Researcher: What is the target, and where does the nanobody sit on it?

Modeller: It is the UPF0235 protein HKO70_01645 from Acidimicrobiia, possibly just one domain. The site covers a helix near the C-terminus and neighbouring loops. All structures here are predicted, and every outcome is computed from their interfaces rather than measured.

Researcher: The target sequence is MADPLRFEVRVRPRARSTSVGGTWGPADALVVSVTAPAVDGQGNRAVLKLLASALHVRPRQLSIASGAHHRSKVIELSDPPPGTRDRLEHLRVDPG

The starting nanobody is EVQLVESGGGLVQAGGSLRLSCVASGIIADDSPLAWYRQPPGNERDWVATIRRERTRYADSVKGRFTVSRDNAKNTLYLQMNSLEPEDTATYYCWDAKNKIWGQGTLVTVSS

Modelled complex:
């Protein structure tokens, strides 16, 4: 079992479409755009589902470690597959 | 339009060192994420390292051996590669994430 990975995200709610990629702020938070509001249970589930798809992990491996009611959240990924850190940075720099 | 040109690739023996340069034709903003990728023969392009402002990040396979840096006055991104291994053999590309521009690549071959 690999150690959990924590990373920051910045949620952009009420977007025209969903996406994962790019960074926000000095901590290089990964940007997640969702069509739902960012600060309720539906918004949080949408964020985790998008992250799971983008990182090629199962949604149940992801949780919100802090910031459930804020646009800035810390995400925890349990049992990350090999190469997850590299994939996370790939999403941050978004080569398309 | 900004263009990126990599240089400094070549043949080096395992355990050796090499420094790659990526020169931009235009001004690169300090907050632009700049990255190195590499494409081993017959494989996909893999992320290697990123620099944004003062923050650097590295792929696990190169941590402690590679150092990314930038010289904003020269519009140049660097990759210092130490303790090279045959598995580091690849074409190395620089990437400007803000402008979404790839360089043309420079080949690095590490012989045992």

Numbering runs sequentially along each chain, with no antibody scheme. Each step makes replacements in the reference, the best binder so far. What comes of T50I with A97L?

Modeller: The binder's Thr50, in CDR2, hydrogen-bonds to target Glu89 and rests against it and Val93. Its Ala97, in CDR3, also touches Val93. The pair ranks lower and yields no reliable pose. Added bulk may crowd the helix, but either replacement could be responsible.

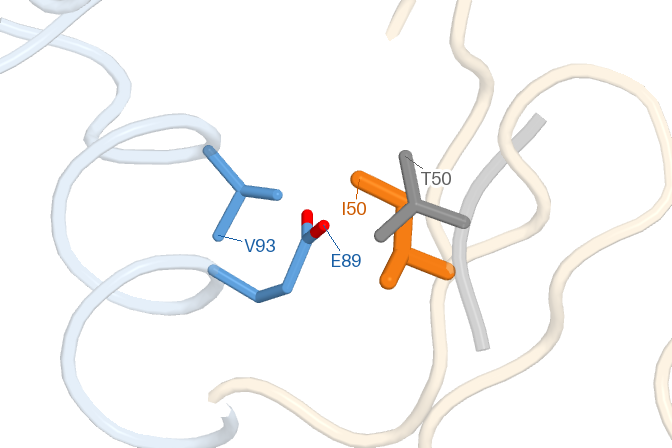
T50I beside target Glu89 and Val93, with the old side chain gray, the new one orange and target residues blue. Only one of the repeated predictions is pictured each time, with dashes for its possible hydrogen bonds; the text follows the consensus of the predictions, so the two can differ.

Researcher: And R53F with A97S?

Modeller: Arg53, in CDR2, only grazes target Gly25, Pro26 and Asp28, while Ala97 lies against Val93. This variant scores above the start and becomes the reference. Phe53 finds no lasting partner, Ser97 adds a hydrogen bond to the Val93 backbone, and binder Arg52 gains one to the Gly25 backbone. A small hydroxyl plausibly suits position 97, though the credit cannot be divided.

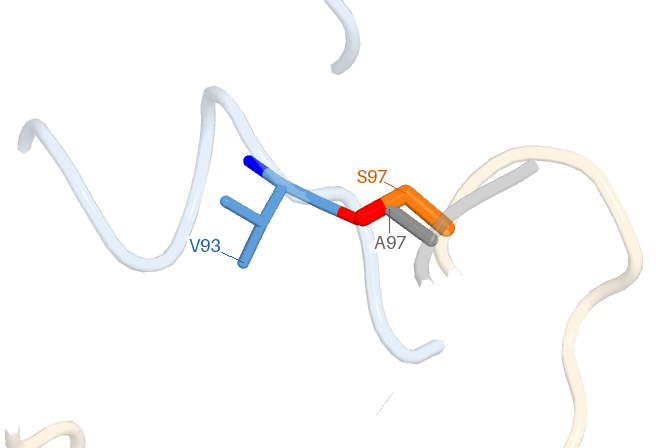
A97S beside target Val93.

Researcher: What about T50Q with R55Y?

Modeller: Thr50 meets target Glu89 and Val93, and Arg55, also in CDR2, bonds to the Pro26 backbone and forms a salt bridge with Asp28. The pair is expected to reduce affinity sharply, with no dependable pose. Crowding at 50 or the lost charge at 55 could be the cause.

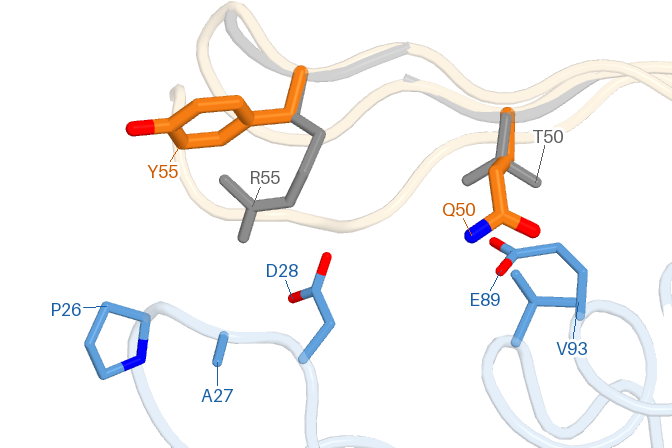
T50Q and R55Y overlaid on the reference pose, near target Pro26, Asp28, Glu89 and Val93.

Researcher: How does R52S fare?

Modeller: Arg52, in CDR2, hydrogen-bonds to the target's Gly25 backbone and pairs with Asp28. Serine ranks far lower, and the complex becomes uncertain. It probably lacks both the reach and the charge to hold that acidic loop.

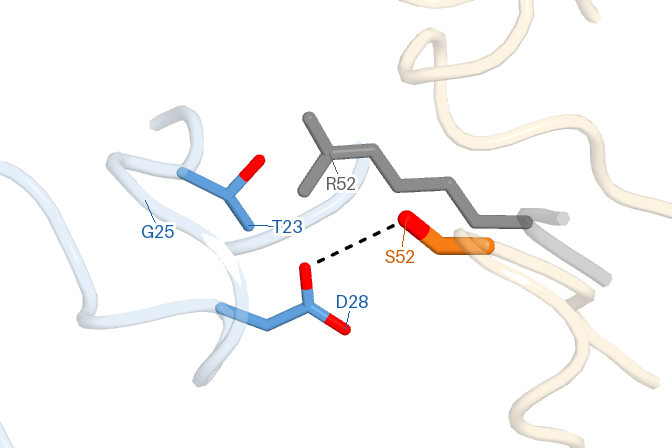
R52S near target Thr23, Gly25 and Asp28.

Researcher: What does R57Y do?

Modeller: Arg57, in CDR2, forms salt bridges with target Asp28 and Glu89 but lies near the positive Arg92. Tyrosine is predicted to be strongly beneficial and is carried forward. The pose shifts, laying the ring against Arg85, Asp86 and Glu89. Binder Arg52 now also pairs with Glu89, and framework Tyr37 trades its hydrogen bond to target His90 for one to the Val93 backbone. A broad, neutral ring seems to fit this helix face better than another positive charge.

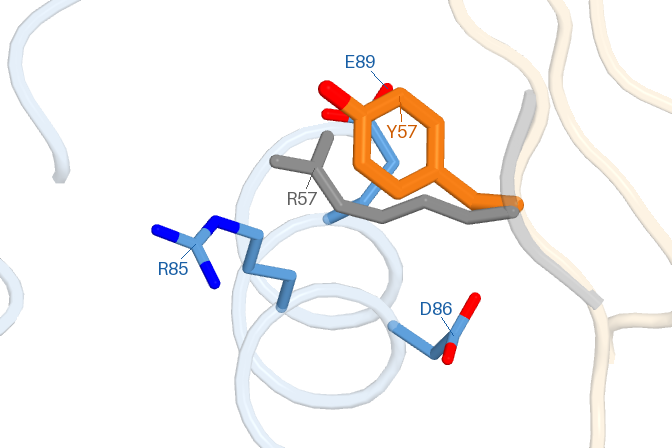
R57Y by target Arg85, Asp86 and Glu89, with the old binder laid onto the new pose.

Researcher: And R52Y?

Modeller: Arg52 now bridges target Asp28 and Glu89, close to Arg92. Tyrosine here scores far below the reference, without a credible pose. A neutral ring presumably cannot replace two salt bridges.

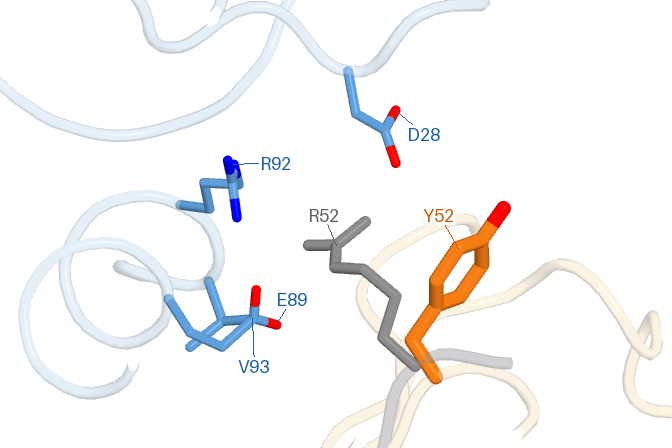
R52Y overlaid on the reference pose, near target Asp28, Glu89 and Arg92.

Researcher: What follows from Y58H?

Modeller: Tyr58, in CDR2, hydrogen-bonds through its backbone to target Asp86. Histidine ranks lower. That bond survives, and binder Arg55 even loses its like-charge approach to target Arg85, so the contacts leave the drop unexplained.

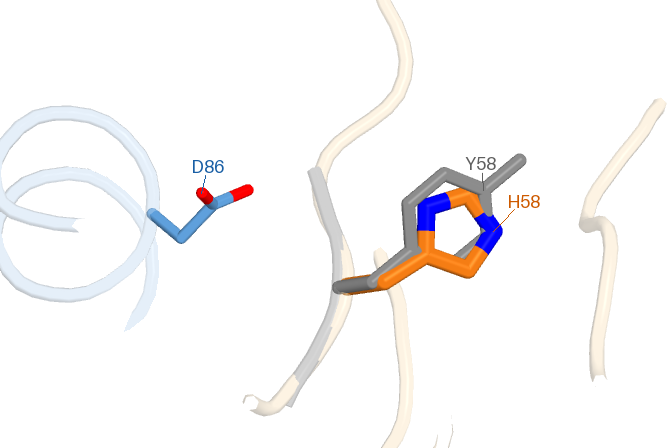
Y58H beside target Asp86.

Researcher: What about Y57H?

Modeller: Tyr57 covers target Arg85, Asp86 and Glu89. The replacement is predicted to be highly deleterious. Histidine touches all three and adds a hydrogen bond to Asp86, but binder Tyr37 loses its hold on Val93. The smaller ring may seat the binder differently, costing more than the new bond repays.

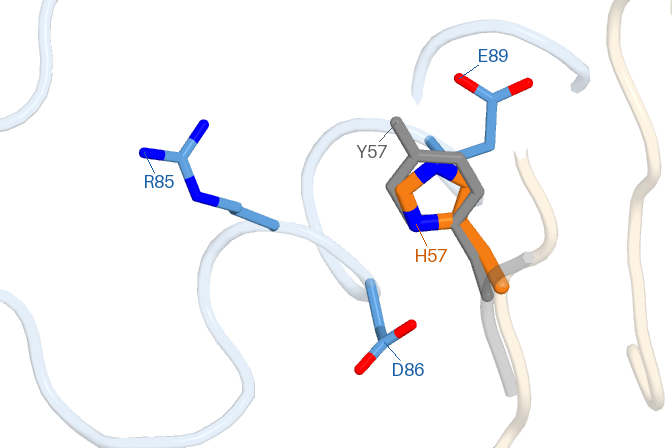
Y57H against target Arg85, Asp86 and Glu89.

Researcher: And Y57A together with W95N?

Modeller: Tyr57 lies along the target helix, while Trp95, in CDR3, bonds to the Val93 backbone and leans on target Pro95. Together they rank far lower. In a different pose, Ala57 touches Val93 and Asn95 has no stable contact. Losing two aromatic surfaces probably undoes the fit, though their shares are unknown.

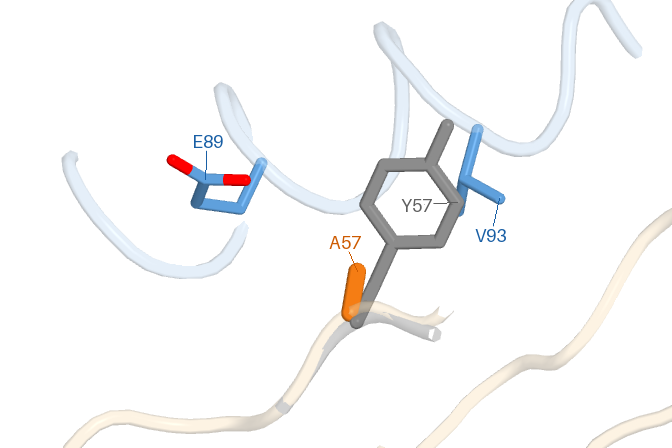
Y57A near target Glu89 and Val93, with the old binder laid onto the new pose.

Researcher: How does Y57E compare?

Modeller: Tyrosine's partners on the target include the acidic Asp86 and Glu89. A large loss of affinity is expected, and no pose is trustworthy. Glutamate gives up the ring and probably adds repulsion.

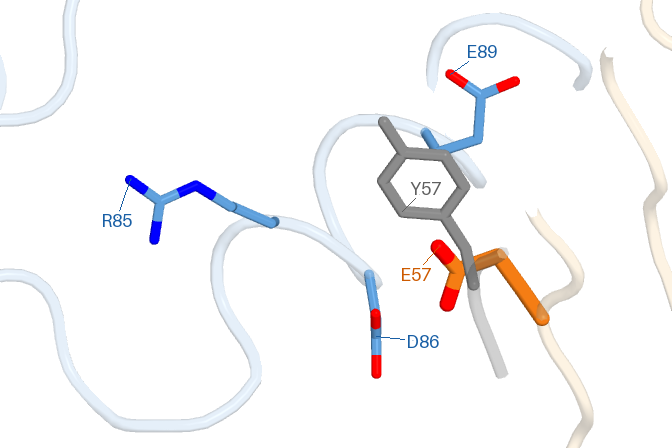
Y57E near target Arg85, Asp86 and Glu89.

Researcher: Over in CDR1, what does P33L do?

Modeller: Pro33 just brushes target Asp28 and Glu89. Leucine scores below the reference. It reaches Thr23, and binder Ala35 meets Val93, but binder Arg52 loses its salt bridge to Glu89. That loss may outweigh the extra packing.

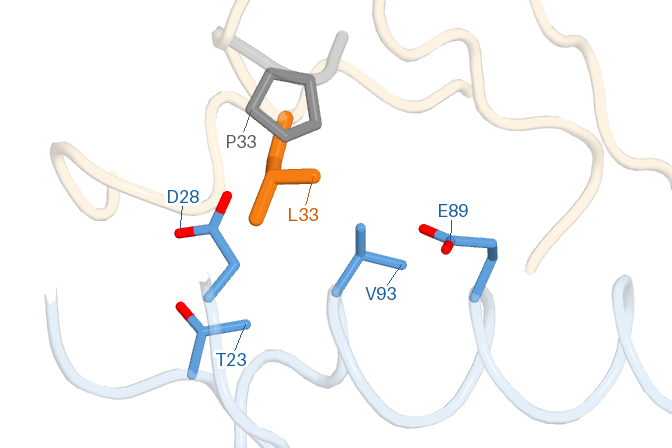
P33L among target Thr23, Asp28, Glu89 and Val93.

Researcher: What about R52L?

Modeller: Arg52 pairs with target Asp28 and Glu89. Leucine ranks far lower, with no convincing pose. Small polar, aromatic and aliphatic replacements have now fared alike, suggesting that this position needs a long, positive side chain.

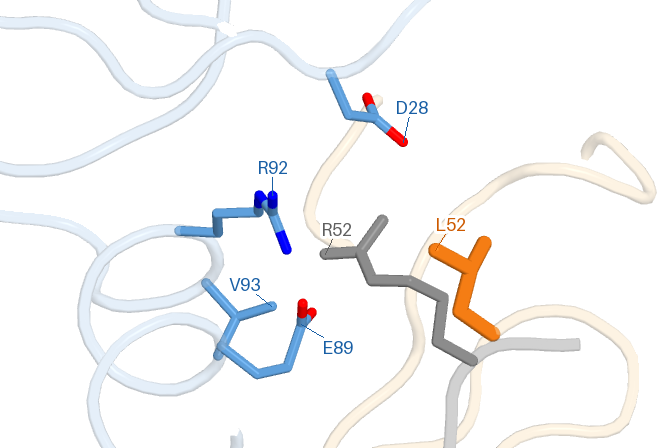
R52L overlaid on the reference pose, near target Asp28, Glu89 and Arg92.

Researcher: And E54T?

Modeller: Glu54, in CDR2, has no persistent contact with the target. The replacement is expected to enhance affinity and joins the reference. Threonine has no such contact either, so direct interactions do not explain it. Removing a negative charge near an acidic site might help.

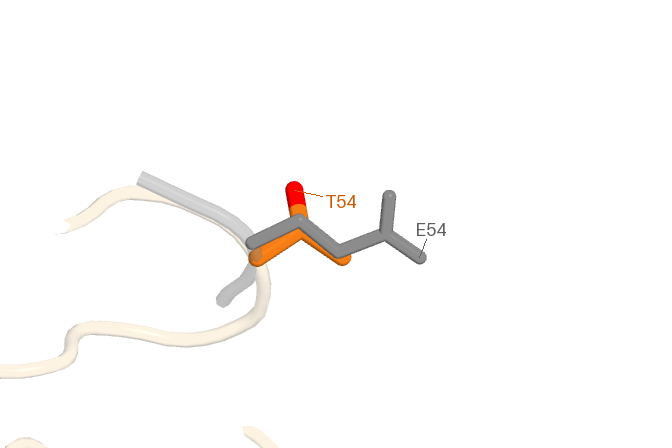
E54T, with no target residue close enough to draw.

Researcher: What comes of Y57S with S97T?

Modeller: Tyr57 rests on target Arg85, Asp86 and Glu89, and Ser97 on Val93. The pair is predicted to be severely deleterious, leaving the pose unresolved. Loss of the ring is a likely cause, given the earlier steps, but threonine's effect is not isolated.

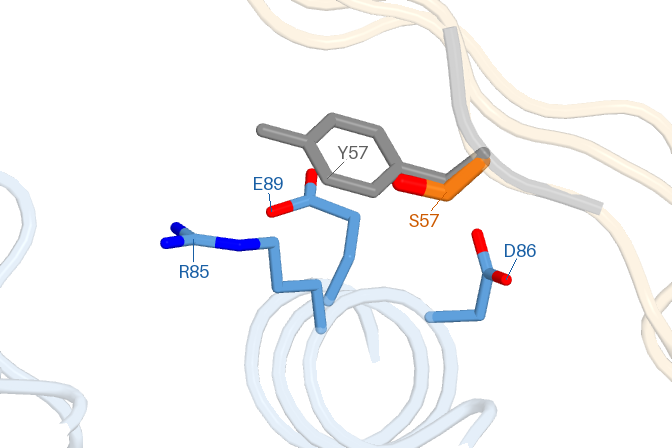
Y57S near target Arg85, Asp86 and Glu89.

Researcher: How does T50V fare?

Modeller: Thr50 now simply touches target Glu89. Valine ranks lower. It contacts Glu89 and Val93, and binder Pro33 also reaches Val93, but binder Tyr37 loses its bond to the Val93 backbone. Since the two side chains are similar in size, threonine's polarity may help keep the interface aligned.

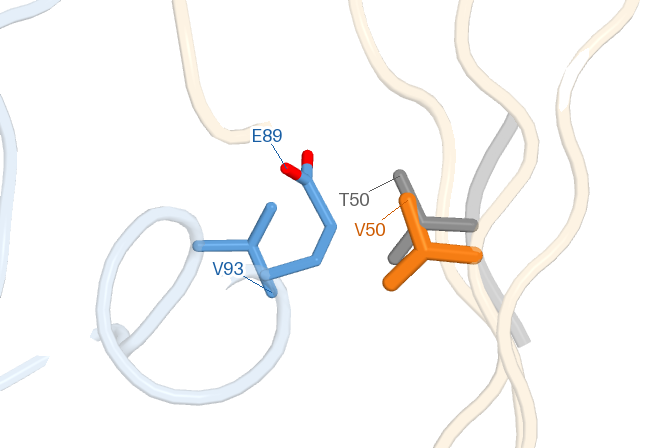
T50V beside target Glu89 and Val93.

Researcher: And S97R?

Modeller: Ser97 sits against target Val93. Arginine scores far below the reference and gives no reliable pose. It may be too large for this spot, and it brings positive charge toward target Arg92.

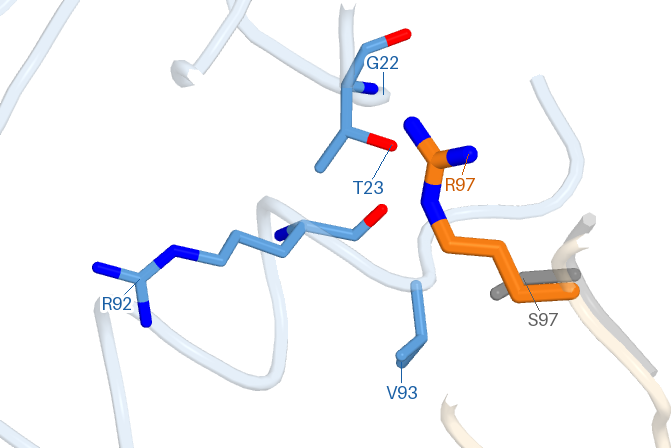
S97R overlaid on the reference pose, near target Thr23, Arg92 and Val93.

Researcher: What about T50H with Y57H?

Modeller: Thr50 touches target Glu89, and Tyr57 spans Arg85, Asp86 and Glu89. This combination ranks far lower. The pose shifts, with His50 on Glu89 and Val93 and His57 on Glu89 alone. Binder Tyr37 swaps the Val93 backbone for His90, and binder Arg52 loses Glu89. These changes partly reverse those seen with R57Y, and Y57H may be enough to explain the drop.

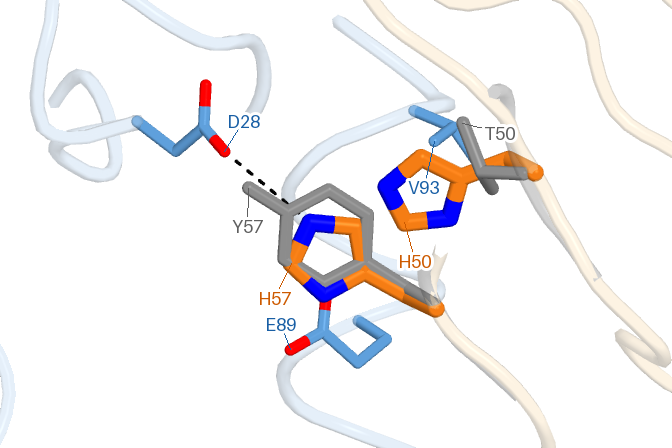
T50H and Y57H near target Asp28, Glu89 and Val93, with the old binder laid onto the new pose.

Researcher: Which design is best overall?

Modeller: The one carrying R53F, E54T, R57Y and A97S. It ranks far higher than the start and has a confidently predicted interface. Its sequence is EVQLVESGGGLVQAGGSLRLSCVASGIIADDSPLAWYRQPPGNERDWVATIRFTRTYYADSVKGRFTVSRDNAKNTLYLQMNSLEPEDTATYYCWDSKNKIWGQGTLVTVSS

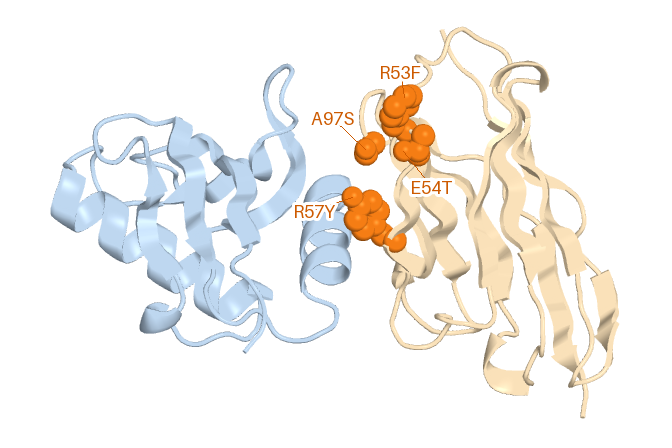
The final complex, with the target pale blue, the binder pale orange and side chains that differ from the start as orange spheres.

Researcher: So what does this target want from a binder?

Modeller: The predictions favor tyrosine at binder position 57, lying across target Arg85, Asp86 and Glu89, and arginine at 52, bridging Asp28 and Glu89. The binder's Tyr37 and Trp95 bond to the Val93 backbone and, with Trp102, surround target Pro95. Binder Trp47 covers Asp86 and His90, while binder Lys63 and Lys98 pair with Asp86 and Asp28, respectively. Of these six supporting residues, only Trp95 is ever replaced, and never alone.

Small side chains are favored against the helix, with threonine at binder position 50 and serine at 97, and the binder does best keeping Pro33 and Tyr58. The things to avoid are a neutral residue at 52, a smaller or charged one at 57, arginine at 97, and new contacts that come at the cost of binder Tyr37's hydrogen bond or Arg52's salt bridges.